A nanobody against a Streptomycetaceae thioredoxin domain-containing protein

A tryptophan in a surface loop was the most distinctive residue of this site on a thioredoxin domain-containing protein from Streptomycetaceae. Beside it lay aliphatic side chains and an arginine. None of the nanobodies here was made or assayed, and all structures and binding outcomes are computed.

Target: MAAVGVHHPKEDAEFDFVLAHVGGPVLAYFWGVWAAACKDLEPVVKDVAREYAGRVAVVRTDIVRCPAATKRYEVLGAPTFVLIRDGEAVATTTEATDGAGVRAFLDAHL

Starting nanobody: DVQLQESGGGLVQAGGSLRLSCAASGSVSSFNVMGWWRQAPGKEREFVARILRDGSTDLADSVKGRFTISIDSAENTLALQMNRLKPEDTAVYYCFAYIRRFYWGQGTQVTVSS

The predicted pose of the binder on its target:
């Protein structure tokens, strides 16, 4: 387990790099700067990354700046959480808007 | 439900300028964000620029200083002013808008010849 915390790719090339190098499952958190629910999720996602260190890597993905990732995982809005294994989405939710929701999603699919 | 129509694309020599426009079926002031993506042949779609309802903008590093995004409320359009165009800017440019989810148009071709 090399690093903990939230990965913040600025663009699709960095997103692809992170997925290729973290090893293991990825929780991709697609966010939008305009979305009030994403504002509330910022501390949640940080806490989740710490709590699930070693079990999932958290990647905070700007839905506008990473259009290839957004298209690849069929994301239409923010916030959206996608659990990714070996580059493929294994689960997706648009209903996780607080800490309990994010943790329930992870616990159900990890 | 939301219709977006791009215009203003075409062929231009390197160093030239083009202005793209995007007409929306709803008021441009109603969207959370509008912007432009582009896709060059054989490449994935990439971010170009976005503008929020409050007027704040963000642009890809590769176009900063050359491109400007703006809303024309009187015309009810989104615009992308593209200056000092390079062959690397050749792509189909897609207007997008977000209200509850993304919508985008069919795109307009920009070709920059050397």

Numbering is sequential along each chain, without an antibody scheme. Each round made replacements in the parent, the best binder so far, and was compared with it.

Round 1 combined D58→Y and L59→N in CDR2 with F102→E in CDR3. D58 had formed a salt bridge with target R65, which L59 grazed, while F102 lay against target I63 and V64, its backbone hydrogen-bonded to target L76. Predicted binding was greatly reduced, and no reliable complex emerged. Losing an ion pair or putting a charge on a hydrophobic patch could each have been responsible.

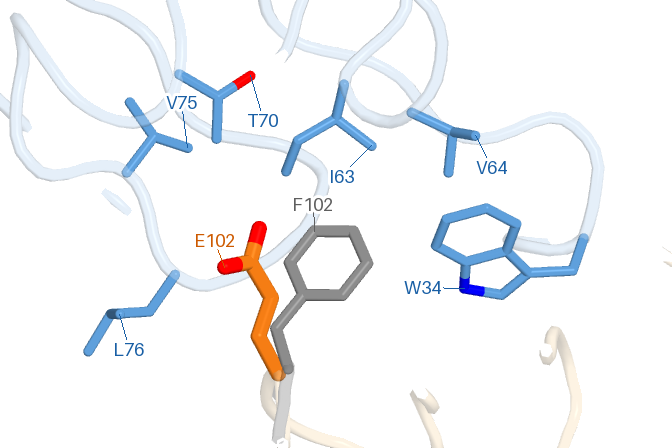
F102→E laid onto the parent's pose near target I63, V64 and L76, with the old side chain gray, the new one orange and target residues blue. Each close-up shows one of several predicted models, with close polar atoms joined by dashes; the text counts only contacts that most of the models share.

Round 2 tried S29→G in CDR1 with Y98→F and I99→G in CDR3. Only Y98 had steady contacts, touching target W34 and G77 and hydrogen-bonding to the backbone of target A78. Predicted binding was reduced. F98 kept the packing but, lacking a hydroxyl, lost the hydrogen bond. The two glycines may also have loosened their loops.

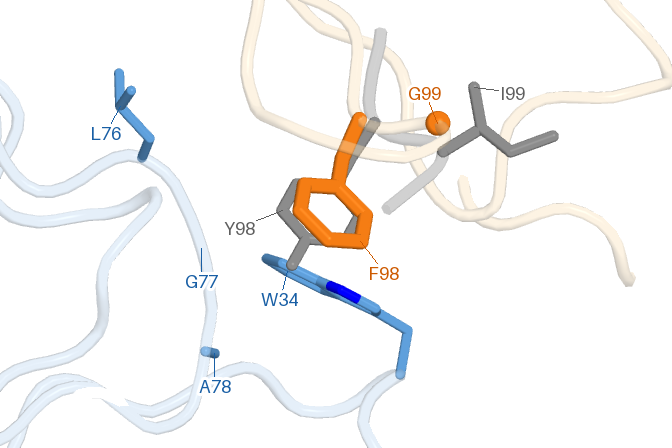
Y98→F and I99→G with target W34, L76, G77 and A78.

In round 3, D58→M alone replaced the aspartate paired with target R65. This sharply reduced predicted binding. The binder had no dependable placement, suggesting that a neutral chain could not stand in for the acid.

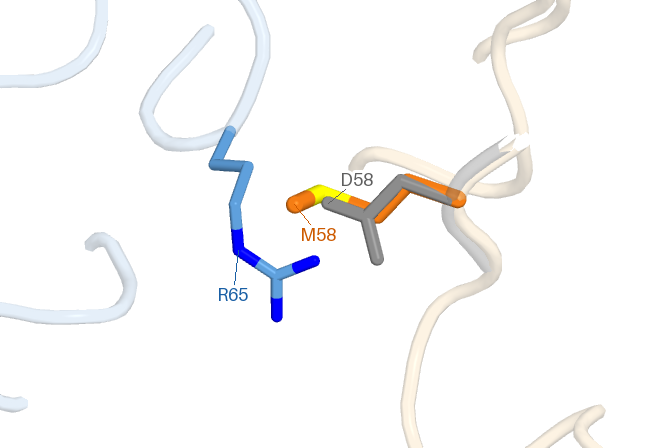
D58→M laid onto the parent's pose beside target R65.

Round 4 made S56→I at a CDR2 position with no steady target contact. Predicted binding improved, and this variant became the parent. I56 had no lasting contact either, but binder R50 gained a salt bridge with target D62. The branched side chain may have acted indirectly by settling the loop.

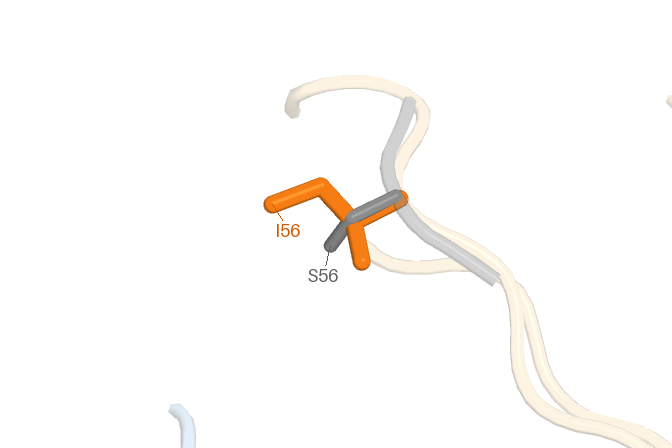
S56→I, with no target residue near enough to draw.

Round 5 brought together N32→Y in CDR1, R101→K and F102→W. N32 had rested on target W34, R101 on target L76, and F102 on target I63 and V64. The set greatly reduced predicted binding. Y32 still met the target's tryptophan, but K101 only skimmed L76 and binder W104 lost it. Binder W102 spread across target W34, I63, V64 and L76 without the earlier backbone hydrogen bond, so its bulk may have displaced CDR3.

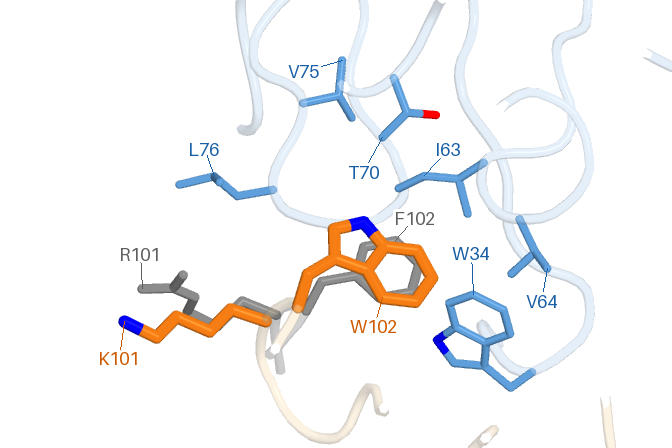
F102→W and R101→K with target W34, I63, V64 and L76.

Round 6 paired V33→I in CDR1, where the valine touched target W34, with D58→A at the salt bridge to target R65. Predicted binding was much reduced, with no trustworthy pose. Losing the acid might have sufficed, as in round 3, leaving the isoleucine's effect unknown.

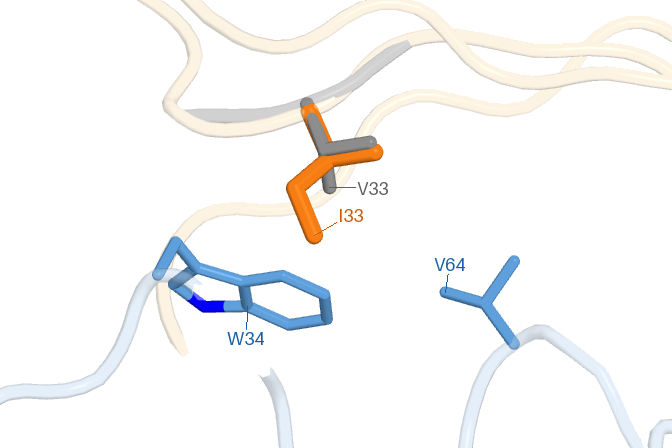
V33→I laid onto the parent's pose near target W34 and V64.

Round 7 introduced L52→S in CDR2, Y98→F and I99→L. L52 had leaned on target V33, Y98 had contacted target W34, G77 and the A78 backbone, and I99 had no steady partner. Predicted binding was improved, and all three entered the parent.

The pose shifted. S52 only brushed the target and L99 stayed clear, while F98 nestled among target W34, I63, T70 and L76. Binder V33 reached target V64, although several framework contacts, including binder W37's hydrogen bond, were lost. A ring without a hydroxyl plausibly suited this largely nonpolar spot, but Y98→F had also appeared in round 2, so any benefit seemed to depend on its companions.

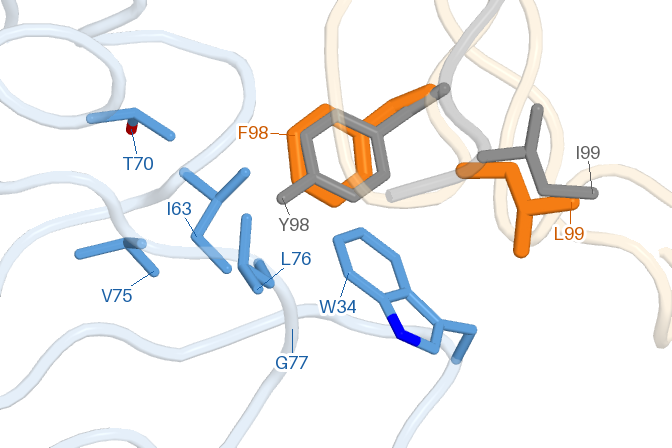
Y98→F and I99→L, with the old binder laid onto the new pose, near target W34, I63, T70 and L76.

Round 8 tested D54→R in CDR2, with no steady target contact, and F96→L in CDR3, whose ring met target V64. There was a large reduction in predicted binding. L96 hardly reached V64, binder F47 lost it, and binder R100 left target L76. R54 found no partner. Either thinner packing or the charge reversal could have unsettled the interface.

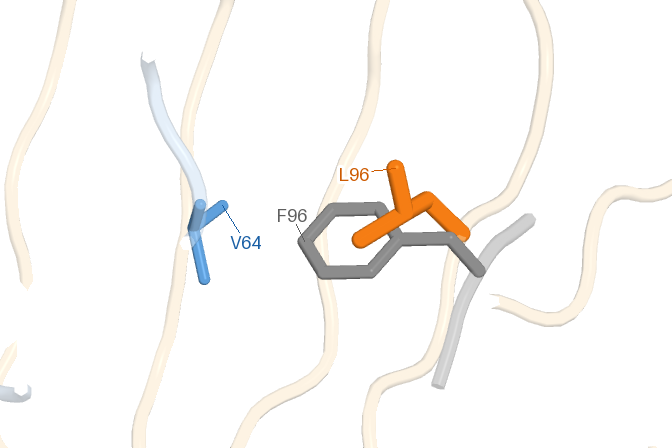
F96→L beside target V64.

Round 9 combined R50→K and S52→V in CDR2 with F102→Y. R50 had paired with target D62 and touched V64, close to the like-charged R65. S52 had grazed target V33 and W34, and F102 now covered target I63, V64, P67 and T70. Predicted binding was strongly reduced. K50 kept the arginine's contacts and V52 packed more fully, while Y102 hydrogen-bonded to the I63 backbone but lost V64. Binder R100 again left target L76. The added hydroxyl may have pushed CDR3 aside, though it was not tested alone.

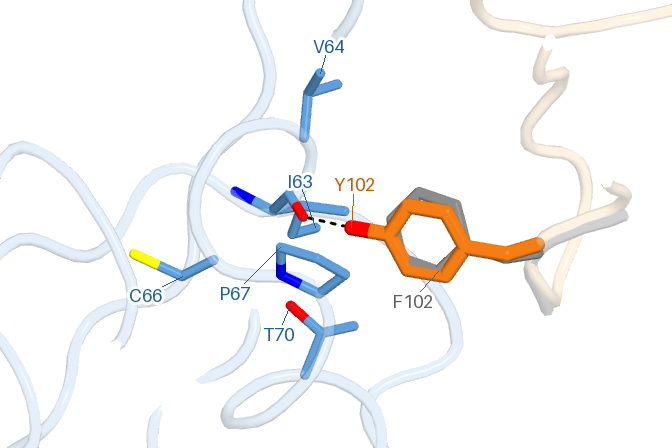
F102→Y with target I63, V64, P67 and T70.

Round 10 made L59→V, at the edge of target R65, and F96→M, against target V64. Predicted binding was essentially unchanged, and the parent stayed. V59 still grazed R65, M96 scarcely met V64, and binder F47 lost that contact. The same thinning had occurred in round 8, so it probably did not explain that loss by itself.

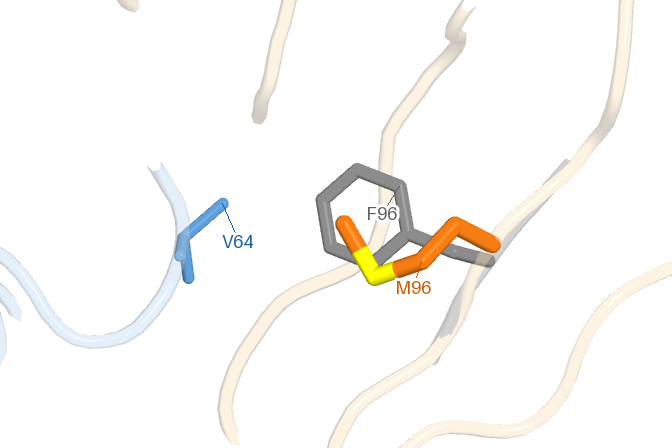
F96→M beside target V64.

In round 11, D58→L was the only replacement, at the salt bridge with target R65. Predicted binding was heavily reduced. Leucine made only glancing contact with R65, and binder R100 lost target L76. Similar in shape to aspartate but uncharged, it pointed to the acid as the important feature.

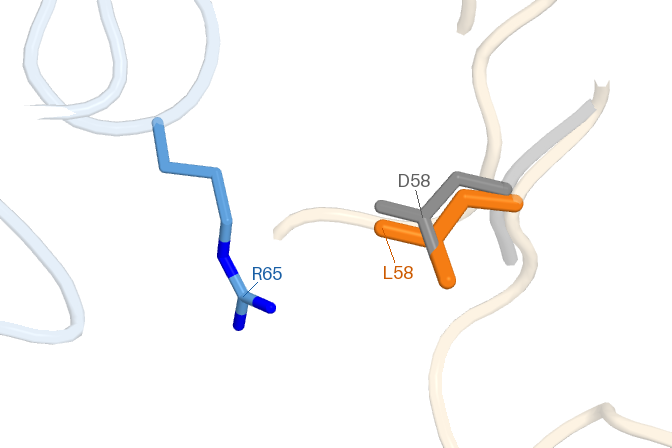
D58→L beside target R65.

Round 12 joined R53→Q, at a CDR2 position without steady contact, to F96→S over target V64. Together they greatly reduced predicted binding. Neither new residue held the target, and binder R100 lost target L76. Serine may have left a gap that methionine could partly fill, though R53→Q could have contributed.

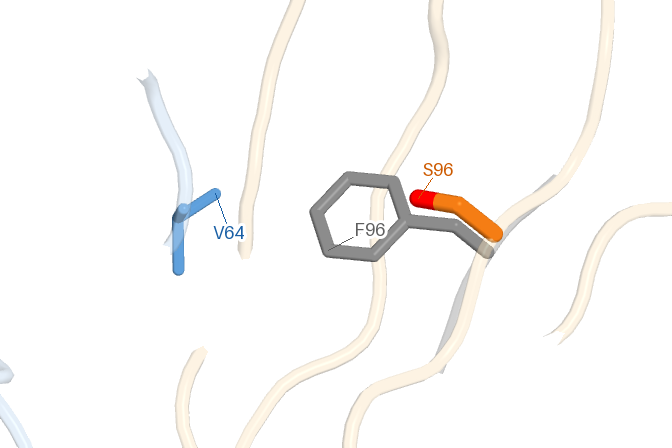
F96→S beside target V64.

Round 13 tried R53→F, D54→Q and, in CDR3, R100→I. Only R100 had a steady partner, target L76. Predicted binding was again much reduced. F53 and Q54 both reached target W34, and Q54 hydrogen-bonded to its backbone, but I100 just skimmed target V75 and L76. The new contacts apparently could not offset a shorter reach toward L76 or a disturbed CDR2.

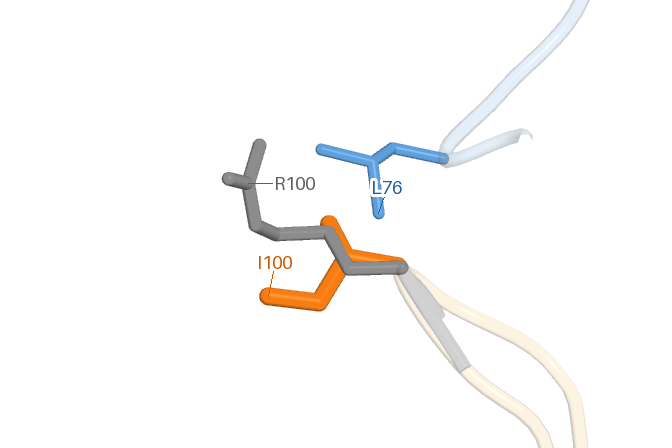
R100→I beside target L76.

Round 14 paired R50→S with D58→E. R50 had bridged to target D62 and touched V64 near R65, while D58 had bridged to target R65. The pair improved predicted binding and was carried forward. S50 barely reached V64, and E58 sat near the like-charged D62, with both salt bridges gone. These contacts did not explain the gain. Removing an arginine near R65 while keeping an acid in the area may have helped.

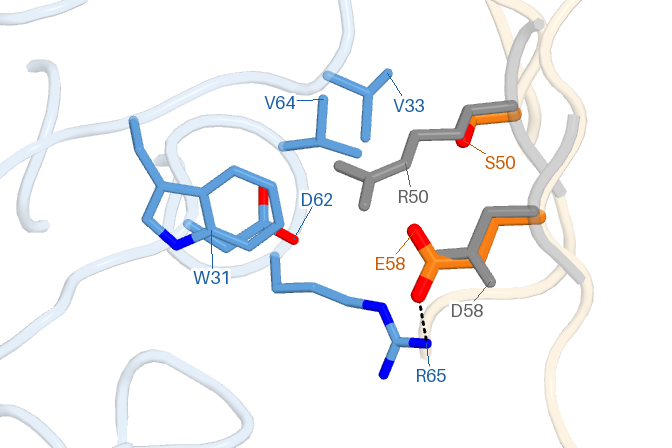
R50→S and D58→E with target D62, V64 and R65.

Round 15 made V33→I and S52→F. Binder V33 had touched target W34 and V64, and S52 now rested on target W34. Predicted binding was severely reduced, and no credible pose was found. Two larger side chains beside the tryptophan probably crowded it, though neither was tested alone.

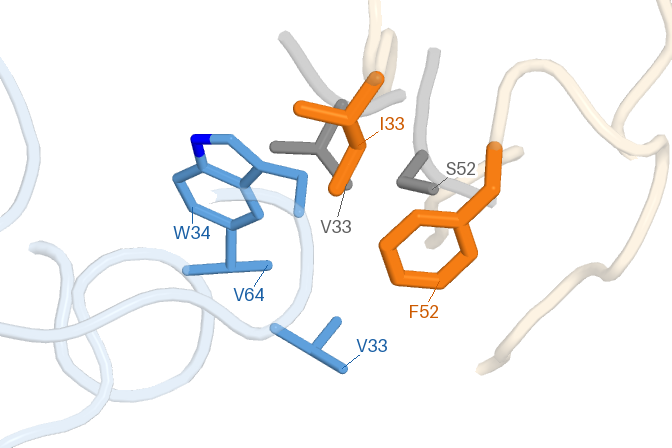
V33→I and S52→F laid onto the parent's pose near target V33, W34 and V64.

Round 16 tested N32→D, where the asparagine lay against target W34. Predicted binding remained about the same, and the replacement was not kept. D32 preserved the packing and added a hydrogen bond to W34, whose value may have been offset by the cost of shielding a charge from water.

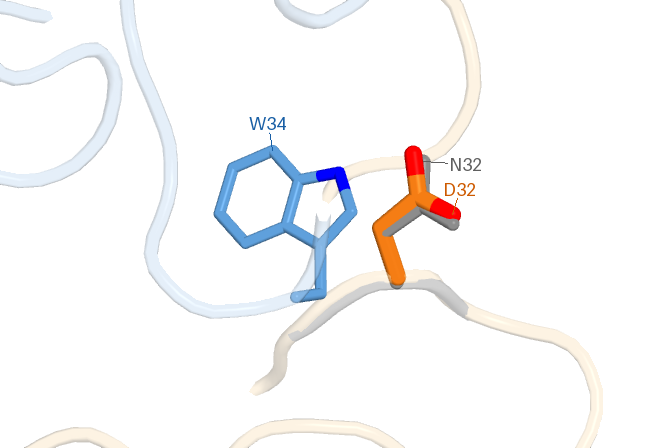
N32→D beside target W34.

Round 17 made F102→V, replacing the ring over target I63, P67 and T70. Predicted binding was greatly reduced. V102 held only I63, and the pose shifted. New framework contacts formed, but binder N32, V33 and W37 lost target W34, V64 and P67, respectively. Valine was probably too small to span the patch and steady the binder.

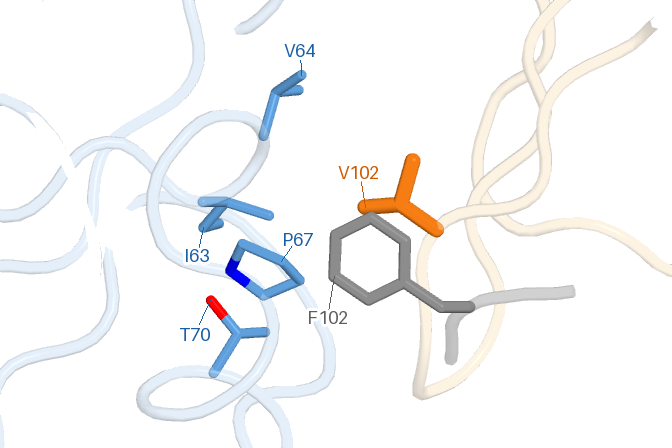
F102→V with target I63, V64, P67 and T70.

The best design came from round 14 and carried R50→S, L52→S, S56→I, D58→E, Y98→F and I99→L. Its predicted binding was greatly improved over the start, with a confidently modelled interface.

Final nanobody: DVQLQESGGGLVQAGGSLRLSCAASGSVSSFNVMGWWRQAPGKEREFVASISRDGITELADSVKGRFTISIDSAENTLALQMNRLKPEDTAVYYCFAFLRRFYWGQGTQVTVSS

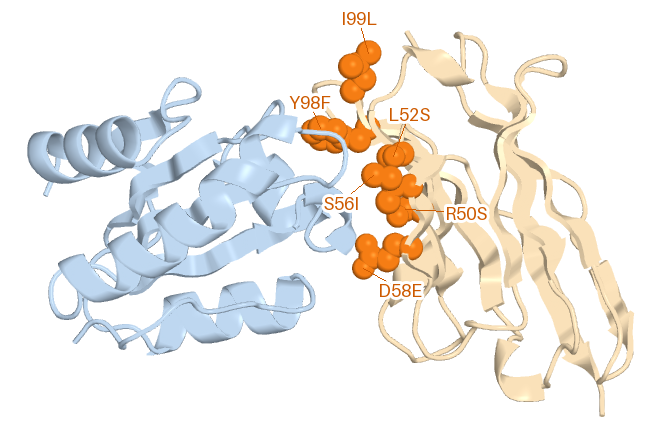
The whole final complex, with the target pale blue, the binder pale orange and side chains that differ from the start as orange spheres.

The predictions favored a mostly hydrophobic interface, with binder F98 among target W34, I63, T70 and L76, and binder F102 across target I63, P67 and T70. Binder F96, or methionine there, suited target V64, and the long chain of binder R100 reached target L76. Framework W37, F47 and W104 covered the target's stretch from V64 to P67. Around target W34, the predictions favored modest side chains at binder 32, 33 and 52, with binder I56 resting on target V33. Near target D62 and R65, they favored an acid at binder 58, best as glutamate together with serine at 50.

They argued against neutral residues at binder 58, shrinking F102 and, less certainly because replacements came in groups, any other substitute at 102 or added bulk around target W34. Extra hydrogen bonds alone did not improve predicted binding.